The starting design, a nanobody, sat against a largely helical face of its target, a putative nucleic acid-binding PIN-domain protein from Nitrosomonadales, and engaged it through all three CDRs and part of the framework. None of this was measured: every structure and every effect on binding is a prediction.

Target sequence: MPAKAFIDTNIVIYSLGPNSAKATLAAPLFADHPTISTQVLSETANVARKKLAMPLSEIGKLLAMLEATCRVEIVTPATMHRALDISGRHGFSWFDSLIVASALEAGCDALYTEDLQHGQVLEGKLTVTNPFSV

Starting nanobody: QVQLQESGGGLVQPGGSLRLSCAASGSISEIFMVGWYRQPPGKQREWVATILSFGYKNYADSVKGRFAISRDNAKNTVYLQMNDLKPEDTAVYYCNAIAPGSSSWGQGTQVTVSS

In silico complex, binder last:
């Protein structure tokens, strides 16, 4: 069975091609129905607007495409309380702690991100993978 | 499951043009993202352009203004129009399609830009 993978916002953005080396590594990750969260959707919309100068109508279509391609986990108050526990244990930033909490709630085995230490195993289950490392 | 076939490569003089095609053997309506990539001699594969199912397009800086990606859903085909070709564009060009449950690559088509 393929590993159940959670994809962080910057991986989504790189898959759109702003950096050719990273796009090559990021885009294939979407083939296996990866998991994202409502936080990832929200952050993607903001980055698309501000960094990619994407019109609002196109951002709506990008979000719809992500929703059709990915499993979407909803960030809830319970997610936020789990993120507080994660932050206290590991010292991660708030937004990174929310991502980790969401990945754990979704039962993911891997978290694809640029922002945490590659190879770190969190809570005995979730392996952080930086697809751009090595 | 989607099979891709690139075509349109060849030998061309600097300043010339070529149009590459990436024909899909399945319904392109299931394809969310198509990318063109290239592998220059002795180098790693590098991204060239992307087109999303709704028409958003992006290009590598090295080809911006010279290359244009487009999609014909009726023909299940994505195109890469390459204008003002330069020797550094010499590479094997590949298309990649991302659909639910699959990531497919074509076999590649050679583009050689030489006087």
């Amino acid at each position: 069975m393929p590993a159940k993978a959670f994809i962080d916002t910057n991986i989504v953005i790189y898959s759109l091609g702003p950096n050719s080396a990273k796009a090559t590594l990021a885009a294939p990750l979407f083939a296996d129905h990866p998991t994202i969260s409502t936080q990832v959707l929200s952050e993607t919309a903001n980055v698309a607007r501000k960094k990619l100068a994407m019109p609002l109508s196109e951002i709506g279509k990008l979000l719809a495409m992500l929703e059709a391609t990915c499993r979407v986990e909803i960030v809830t108050p319970a997610t936020m309380h789990r993120a507080l526990d994660i932050s206290g244990r590991h010292g991660f930033s708030w937004f990174d702690s929310l991502i980790v909490a969401s990945a754990l709630e979704a039962g993911c085995d891997a978290l694809y991100t640029e922002d945490l230490q590659h190879g770190q195993v969190l809570e005995g289950k979730l392996t952080v993978t930086n697809p751009f490392s090595v | 499951q989607v099979q891709l076939q690139e075509s349109g490569g060849g030998l061309v003089q600097p300043g010339g043009s070529l149009r590459l095609s990436c024909a899909a053997s399945g319904s392109i309506s299931e394809i969310f993202m198509v990318g063109w990539y290239r592998q220059p001699p002795g180098k790693q594969r590098e991204w060239v352009a992307t087109i999303l199912s709704f028409g958003y397009k992006n290009y590598a800086d090295s080809v911006k203004g010279r290359f244009a990606i487009s999609r014909d859903n009726a023909k299940n085909t994505v195109y890469l129009q390459m204008n003002d070709l330069k020797p550094e564009d010499t590479a094997v060009y590949y298309c990649n399609a991302i659909a639910p449950g699959s990531s497919s690559w074509g076999q590649g088509t050679q583009v050689t830009v030489s006087s």

Residues are numbered sequentially along each chain, not by an antibody scheme. The binder's F32, in CDR1, lay against the target's M65 and T69. In CDR2, binder L52, F54 and Y56 covered a patch including target L16, M54, L62 and M65, while binder N58 hydrogen-bonded to the L16 backbone. In CDR3, I98 met target A27 and F30, and G101 and S102 made backbone hydrogen bonds with target A31. From the framework, Y37 touched target T24, and W47 rested on target G17, S20 and A23. Each mutation below was made in the binder, on the best design up to that point, called the parent.

The first candidate was Y56→Q + G101→R. Y56 had leaned on target M54, and G101 had bonded to the backbone of target A31. All told, the variant was predicted to bind more weakly than the parent, and it had no reliable pose. Losing an aromatic ring or stiffening a glycine turn could each have been responsible.

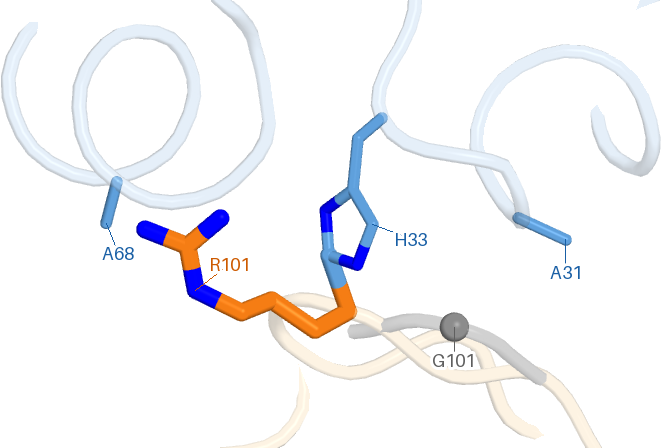
G101→R near target A31, H33 and A68, with the old side chain gray, the new one orange and target residues blue. The close-ups each come from a single predicted structure, whose polar contacts are dashed; only those that persist from model to model count as bonds in the text.

T50→V + F54→L changed two CDR2 residues. T50 had only grazed target L16, whereas F54 had spread across target E58, K61 and L62. The binder ended up binding worse in the prediction, with its placement uncertain. Leucine may have covered too little of that helix, though the valine's share is unknown.

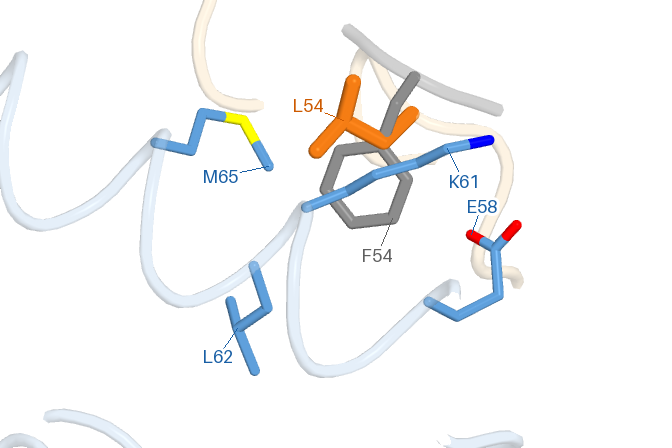
F54→L beside target E58, K61, L62 and M65.

I98→L altered the CDR3 residue lying against target A27 and F30. In silico, affinity declined relative to the parent, and no dependable pose emerged. The two side chains have the same volume, so isoleucine's β-branched shape probably mattered, either for the fit or for the loop's conformation.

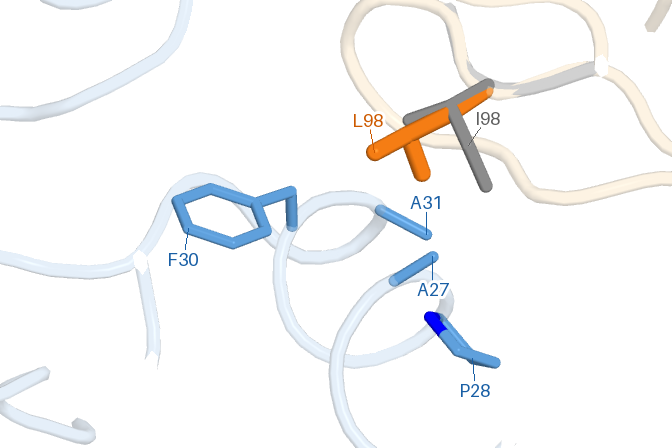
I98→L overlaid on the parent's pose, with target A27, P28, F30 and A31.

Y56→V replaced the ring that rested on target M54. The predicted effect on binding was negative, and the complex could not be modelled with confidence. Valine is hydrophobic but short, which suggested that the position needed reach as well.

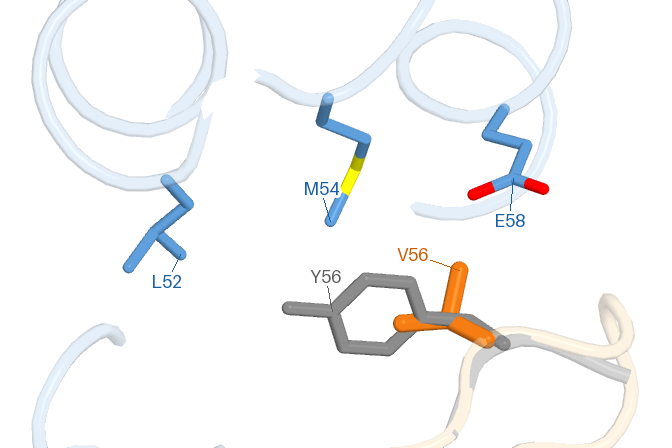
Y56→V overlaid on the parent's pose, with target L52, M54 and E58.

S103→D put a charge where serine had brushed target P28 and A31. It was computed to be a neutral change for binding. The aspartate made the same glancing contacts, as would suit a position at the solvent-exposed rim.

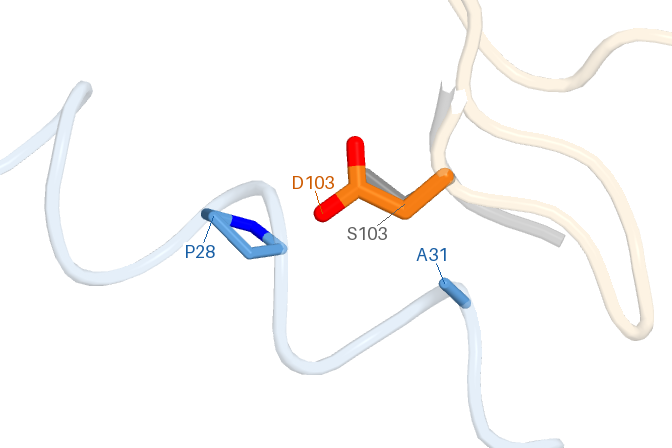
S103→D beside target P28 and A31.

L52→F enlarged the binder residue that sat against target L16 and M65. The variant was predicted to perform on par with the parent, which was retained. Phenylalanine kept both partners. Binder M33 gained contact with target A27, and N58 touched and hydrogen-bonded to target G17, but F54 lost target E58. The patch apparently accepted a larger hydrophobe without rewarding it.

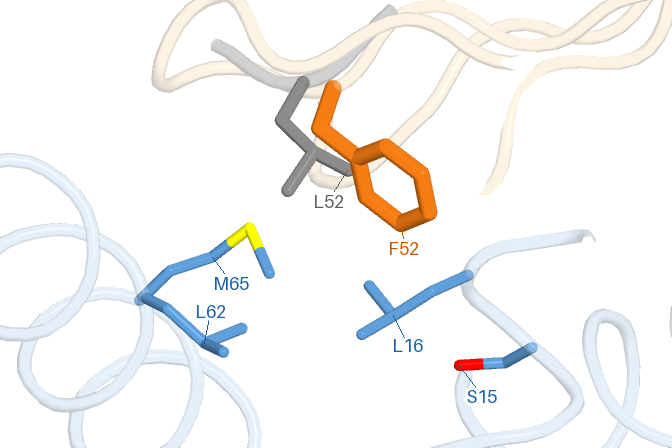
L52→F among target S15, L16, L62 and M65.

P100→L changed a CDR3 residue with only marginal contact to target A31 and H33. Overall, the variant was expected to bind more weakly, and its pose was unresolved. So little contact hardly explains the loss; the proline may instead have held the neighbouring backbone in place for hydrogen bonding.

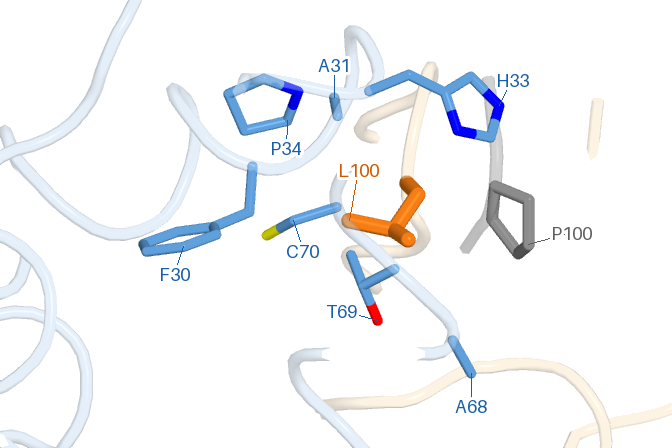
P100→L overlaid on the parent's pose, with target residues including F30, A31, H33 and T69.

With L52→N, an amide replaced the binder leucine facing target L16 and M65. The binder came out binding worse in the model and lacked a trustworthy pose. Asparagine is close to leucine in shape, so the likely cost was burying polar atoms against side chains that could not hydrogen-bond to them.

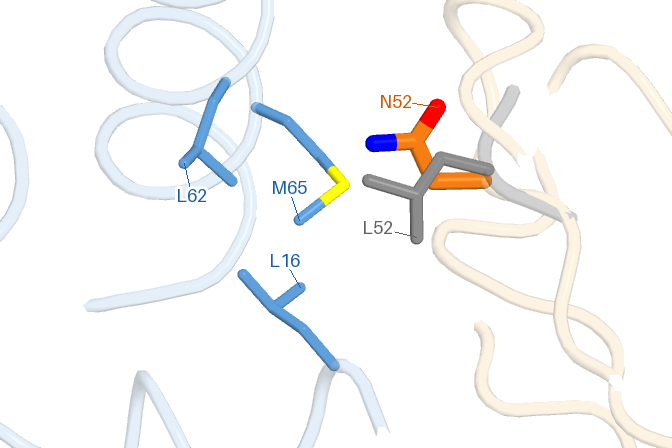
L52→N overlaid on the parent's pose, with target L16, L62 and M65.

M33→L, in CDR1, replaced a methionine that just reached target S15 and A27. Computed affinity was level with the parent's. Leucine settled more firmly against A27, while binder F54 lost touch with target E58, so small changes may have cancelled. The methionine stayed.

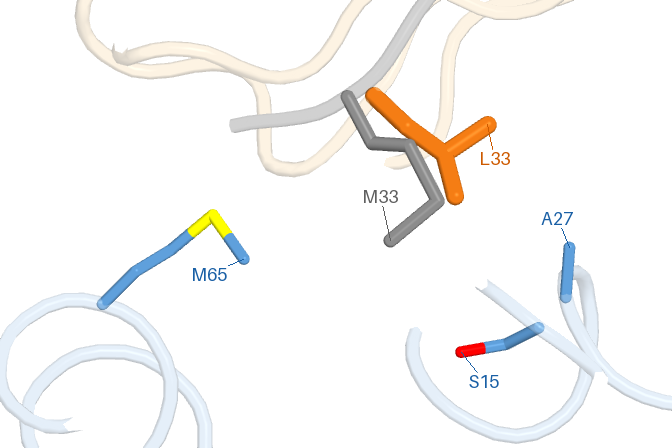
M33→L near target S15, A27 and M65.

F54→R exchanged the ring lying over target E58, K61 and L62 for a cation. The modelled effect was negative, with no convincing arrangement of the two chains. E58 might look like a salt-bridge partner, but K61 is positive and L62 apolar. This surface probably preferred a flat hydrophobic group across its aliphatic atoms.

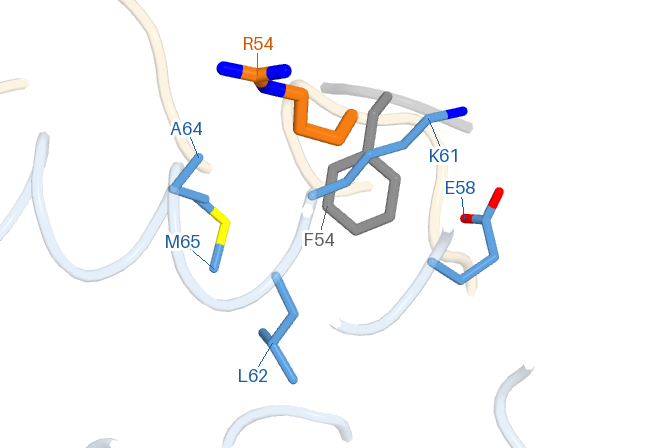
F54→R beside target E58, K61, L62, A64 and M65.

T50→Y + I98→L combined a change at the threonine skimming target L16 with one at the isoleucine against target A27 and F30. The pair was a predicted setback and left the binding mode in doubt. I98→L had already scored as a loss alone, so all that could be said of the tyrosine was that it did not rescue it.

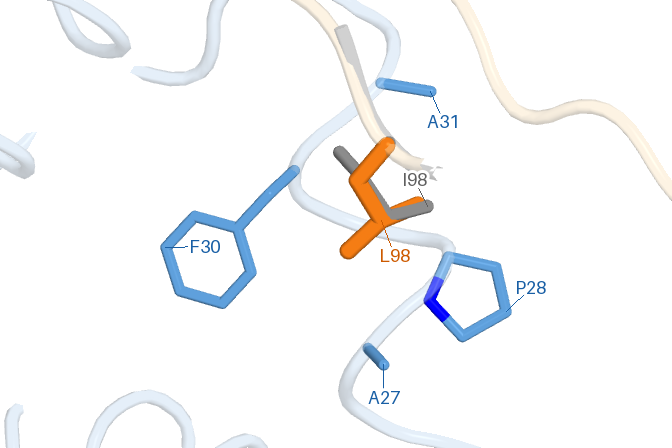
I98→L overlaid on the parent's pose, next to target A27, P28, F30 and A31.

F32→Y + M33→R altered adjacent CDR1 residues, the first in contact with target M65 and T69, the second only lightly with target S15 and A27. In the calculation, the variant performed worse than the parent and could not be placed reliably. Both mutations brought polar groups to a mostly apolar surface, and either might have been costly.

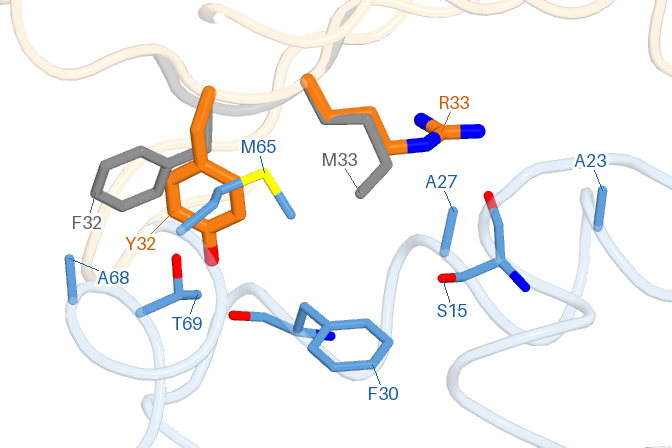
F32→Y + M33→R overlaid on the parent's pose, with target residues including S15, A27, M65 and T69.

Y56→T + G101→E changed the tyrosine on target M54 and the glycine bonded to target A31. Taken together, they were predicted to weaken binding, and no firm pose was found. Threonine is about as short as the valine tried earlier, which could have been enough, so the glutamate's effect remained open.

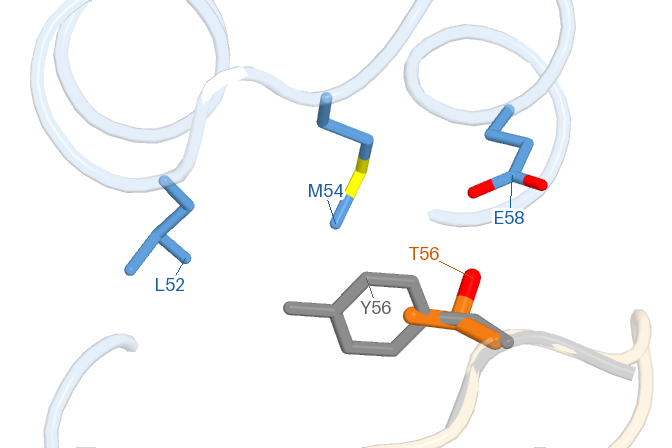
Y56→T overlaid on the parent's pose, with target L52, M54 and E58.

Y56→W + A99→G paired a mutation at the residue touching target M54 with one at a CDR3 alanine that grazed target A31. The binder ended up with better predicted binding, and this candidate became the parent. W56 kept M54 and also reached the target's L16 and L52, while G99 stayed marginal. A broad indole bridging three hydrophobic residues was the plausible cause, and it fitted the losses with smaller residues there, although the glycine's contribution was never separated.

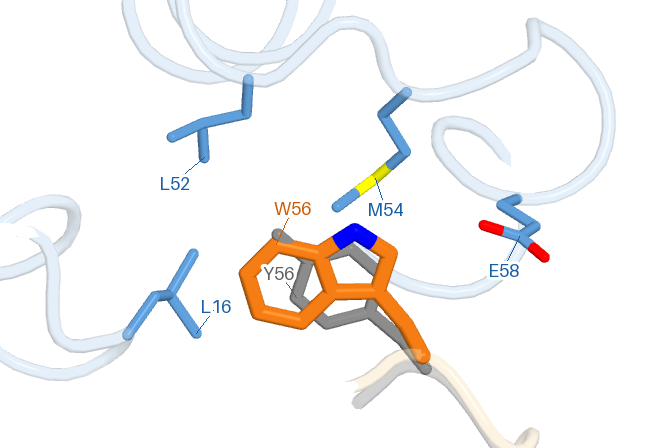
Y56→W among target L16, L52, M54 and E58.

On this parent, L52→M + G99→E replaced the binder leucine resting on target L16 and the glycine at the edge of target A31. In silico, affinity fell steeply, and the pose became unreliable. Since position 52 had tolerated another hydrophobe, a charged side chain crowding CDR3 was a reasonable suspect, but the flexible methionine could not be cleared.

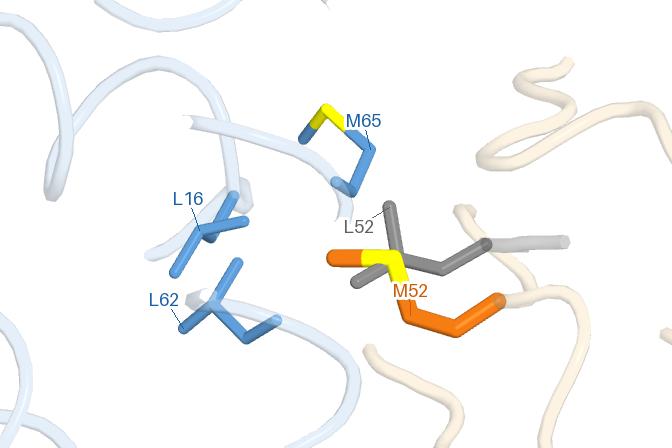
L52→M near target L16, L62 and M65.

S102→P changed a residue whose backbone hydrogen-bonded to that of target A31. The computed effect on binding was strongly negative, and no credible complex formed. Proline has no amide hydrogen and restricts the backbone, so it probably disrupted the pairing of CDR3 with the target.

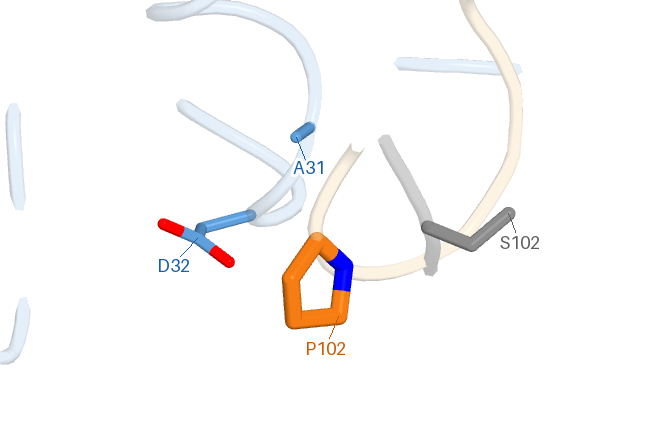
S102→P overlaid on the parent's pose, with target A31 and D32.

S53→D introduced an acid in CDR2, where serine had lain against target M65. It was a large improvement in predicted binding and was carried forward. D53 itself scarcely touched M65, while framework W47 gained contacts with target L16 and P18. The local contacts did not explain a gain of this size; the aspartate may have shaped CDR2 or shifted how the whole binder was seated.

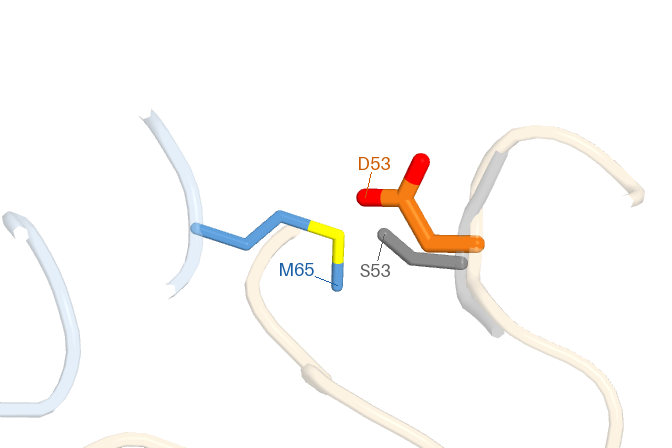
S53→D beside target M65.

F32→L + S103→Q changed the phenylalanine that now touched target M65 and the serine that now lay against target A31. The variant was predicted to outperform the parent, and both mutations were kept. L32 contacted target M65, A68 and T69, and Q103 remained on A31. Binder M33 also gained target M65, and framework D61 gained target P18. The smaller leucine may have nestled closer to the helix, though neither mutation was tested alone.

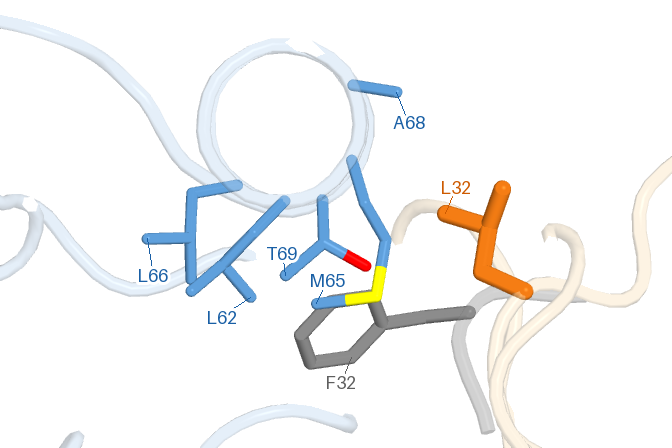
F32→L among target L62, M65, L66, A68 and T69.

That candidate was the best overall. It carried F32→L + S53→D + Y56→W + A99→G + S103→Q, had a confidently modelled interface, and was predicted to bind far better than the starting design.

Final nanobody: QVQLQESGGGLVQPGGSLRLSCAASGSISEILMVGWYRQPPGKQREWVATILDFGWKNYADSVKGRFAISRDNAKNTVYLQMNDLKPEDTAVYYCNAIGPGSQSWGQGTQVTVSS

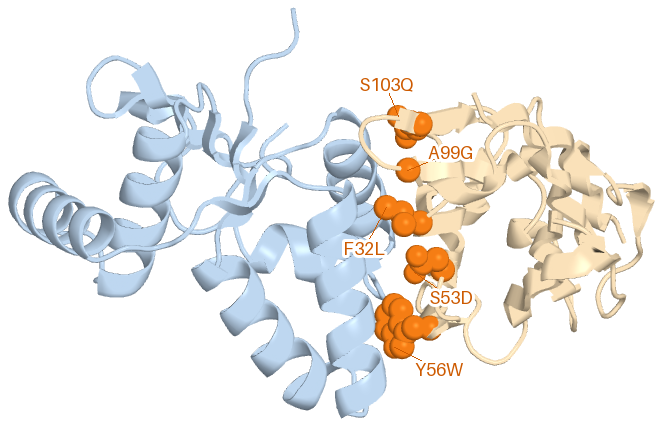
The final complex, with the target pale blue, the binder pale orange and the side chains that differ from the start as orange spheres.

For this target, the predictions favor well-fitted hydrophobic cover, anchored by backbone hydrogen bonds. In CDR2, that means a large aromatic at binder position 56 spanning target L16, L52 and M54, phenylalanine at 54 over target E58, K61 and L62, and leucine or phenylalanine at 52 against target L16 and M65. Aspartate at 53 is strongly favored, although it makes little contact itself. The best design also has leucine at 32 along target M65, A68 and T69, framework W47 across the target's L16–T24 stretch, and N58 bonded to the L16 backbone.

In CDR3, the predictions favor isoleucine at 98 against target F30, proline at 100, and a backbone at 102 free to pair with target A31, while position 103 accepts varied polar residues. They argue against a small side chain at 56, a polar one at 52, arginine at 54, leucine at 98 or 100, and proline at 102. Charged residues at 33, 99 and 101 also call for caution, though they appeared only alongside other mutations.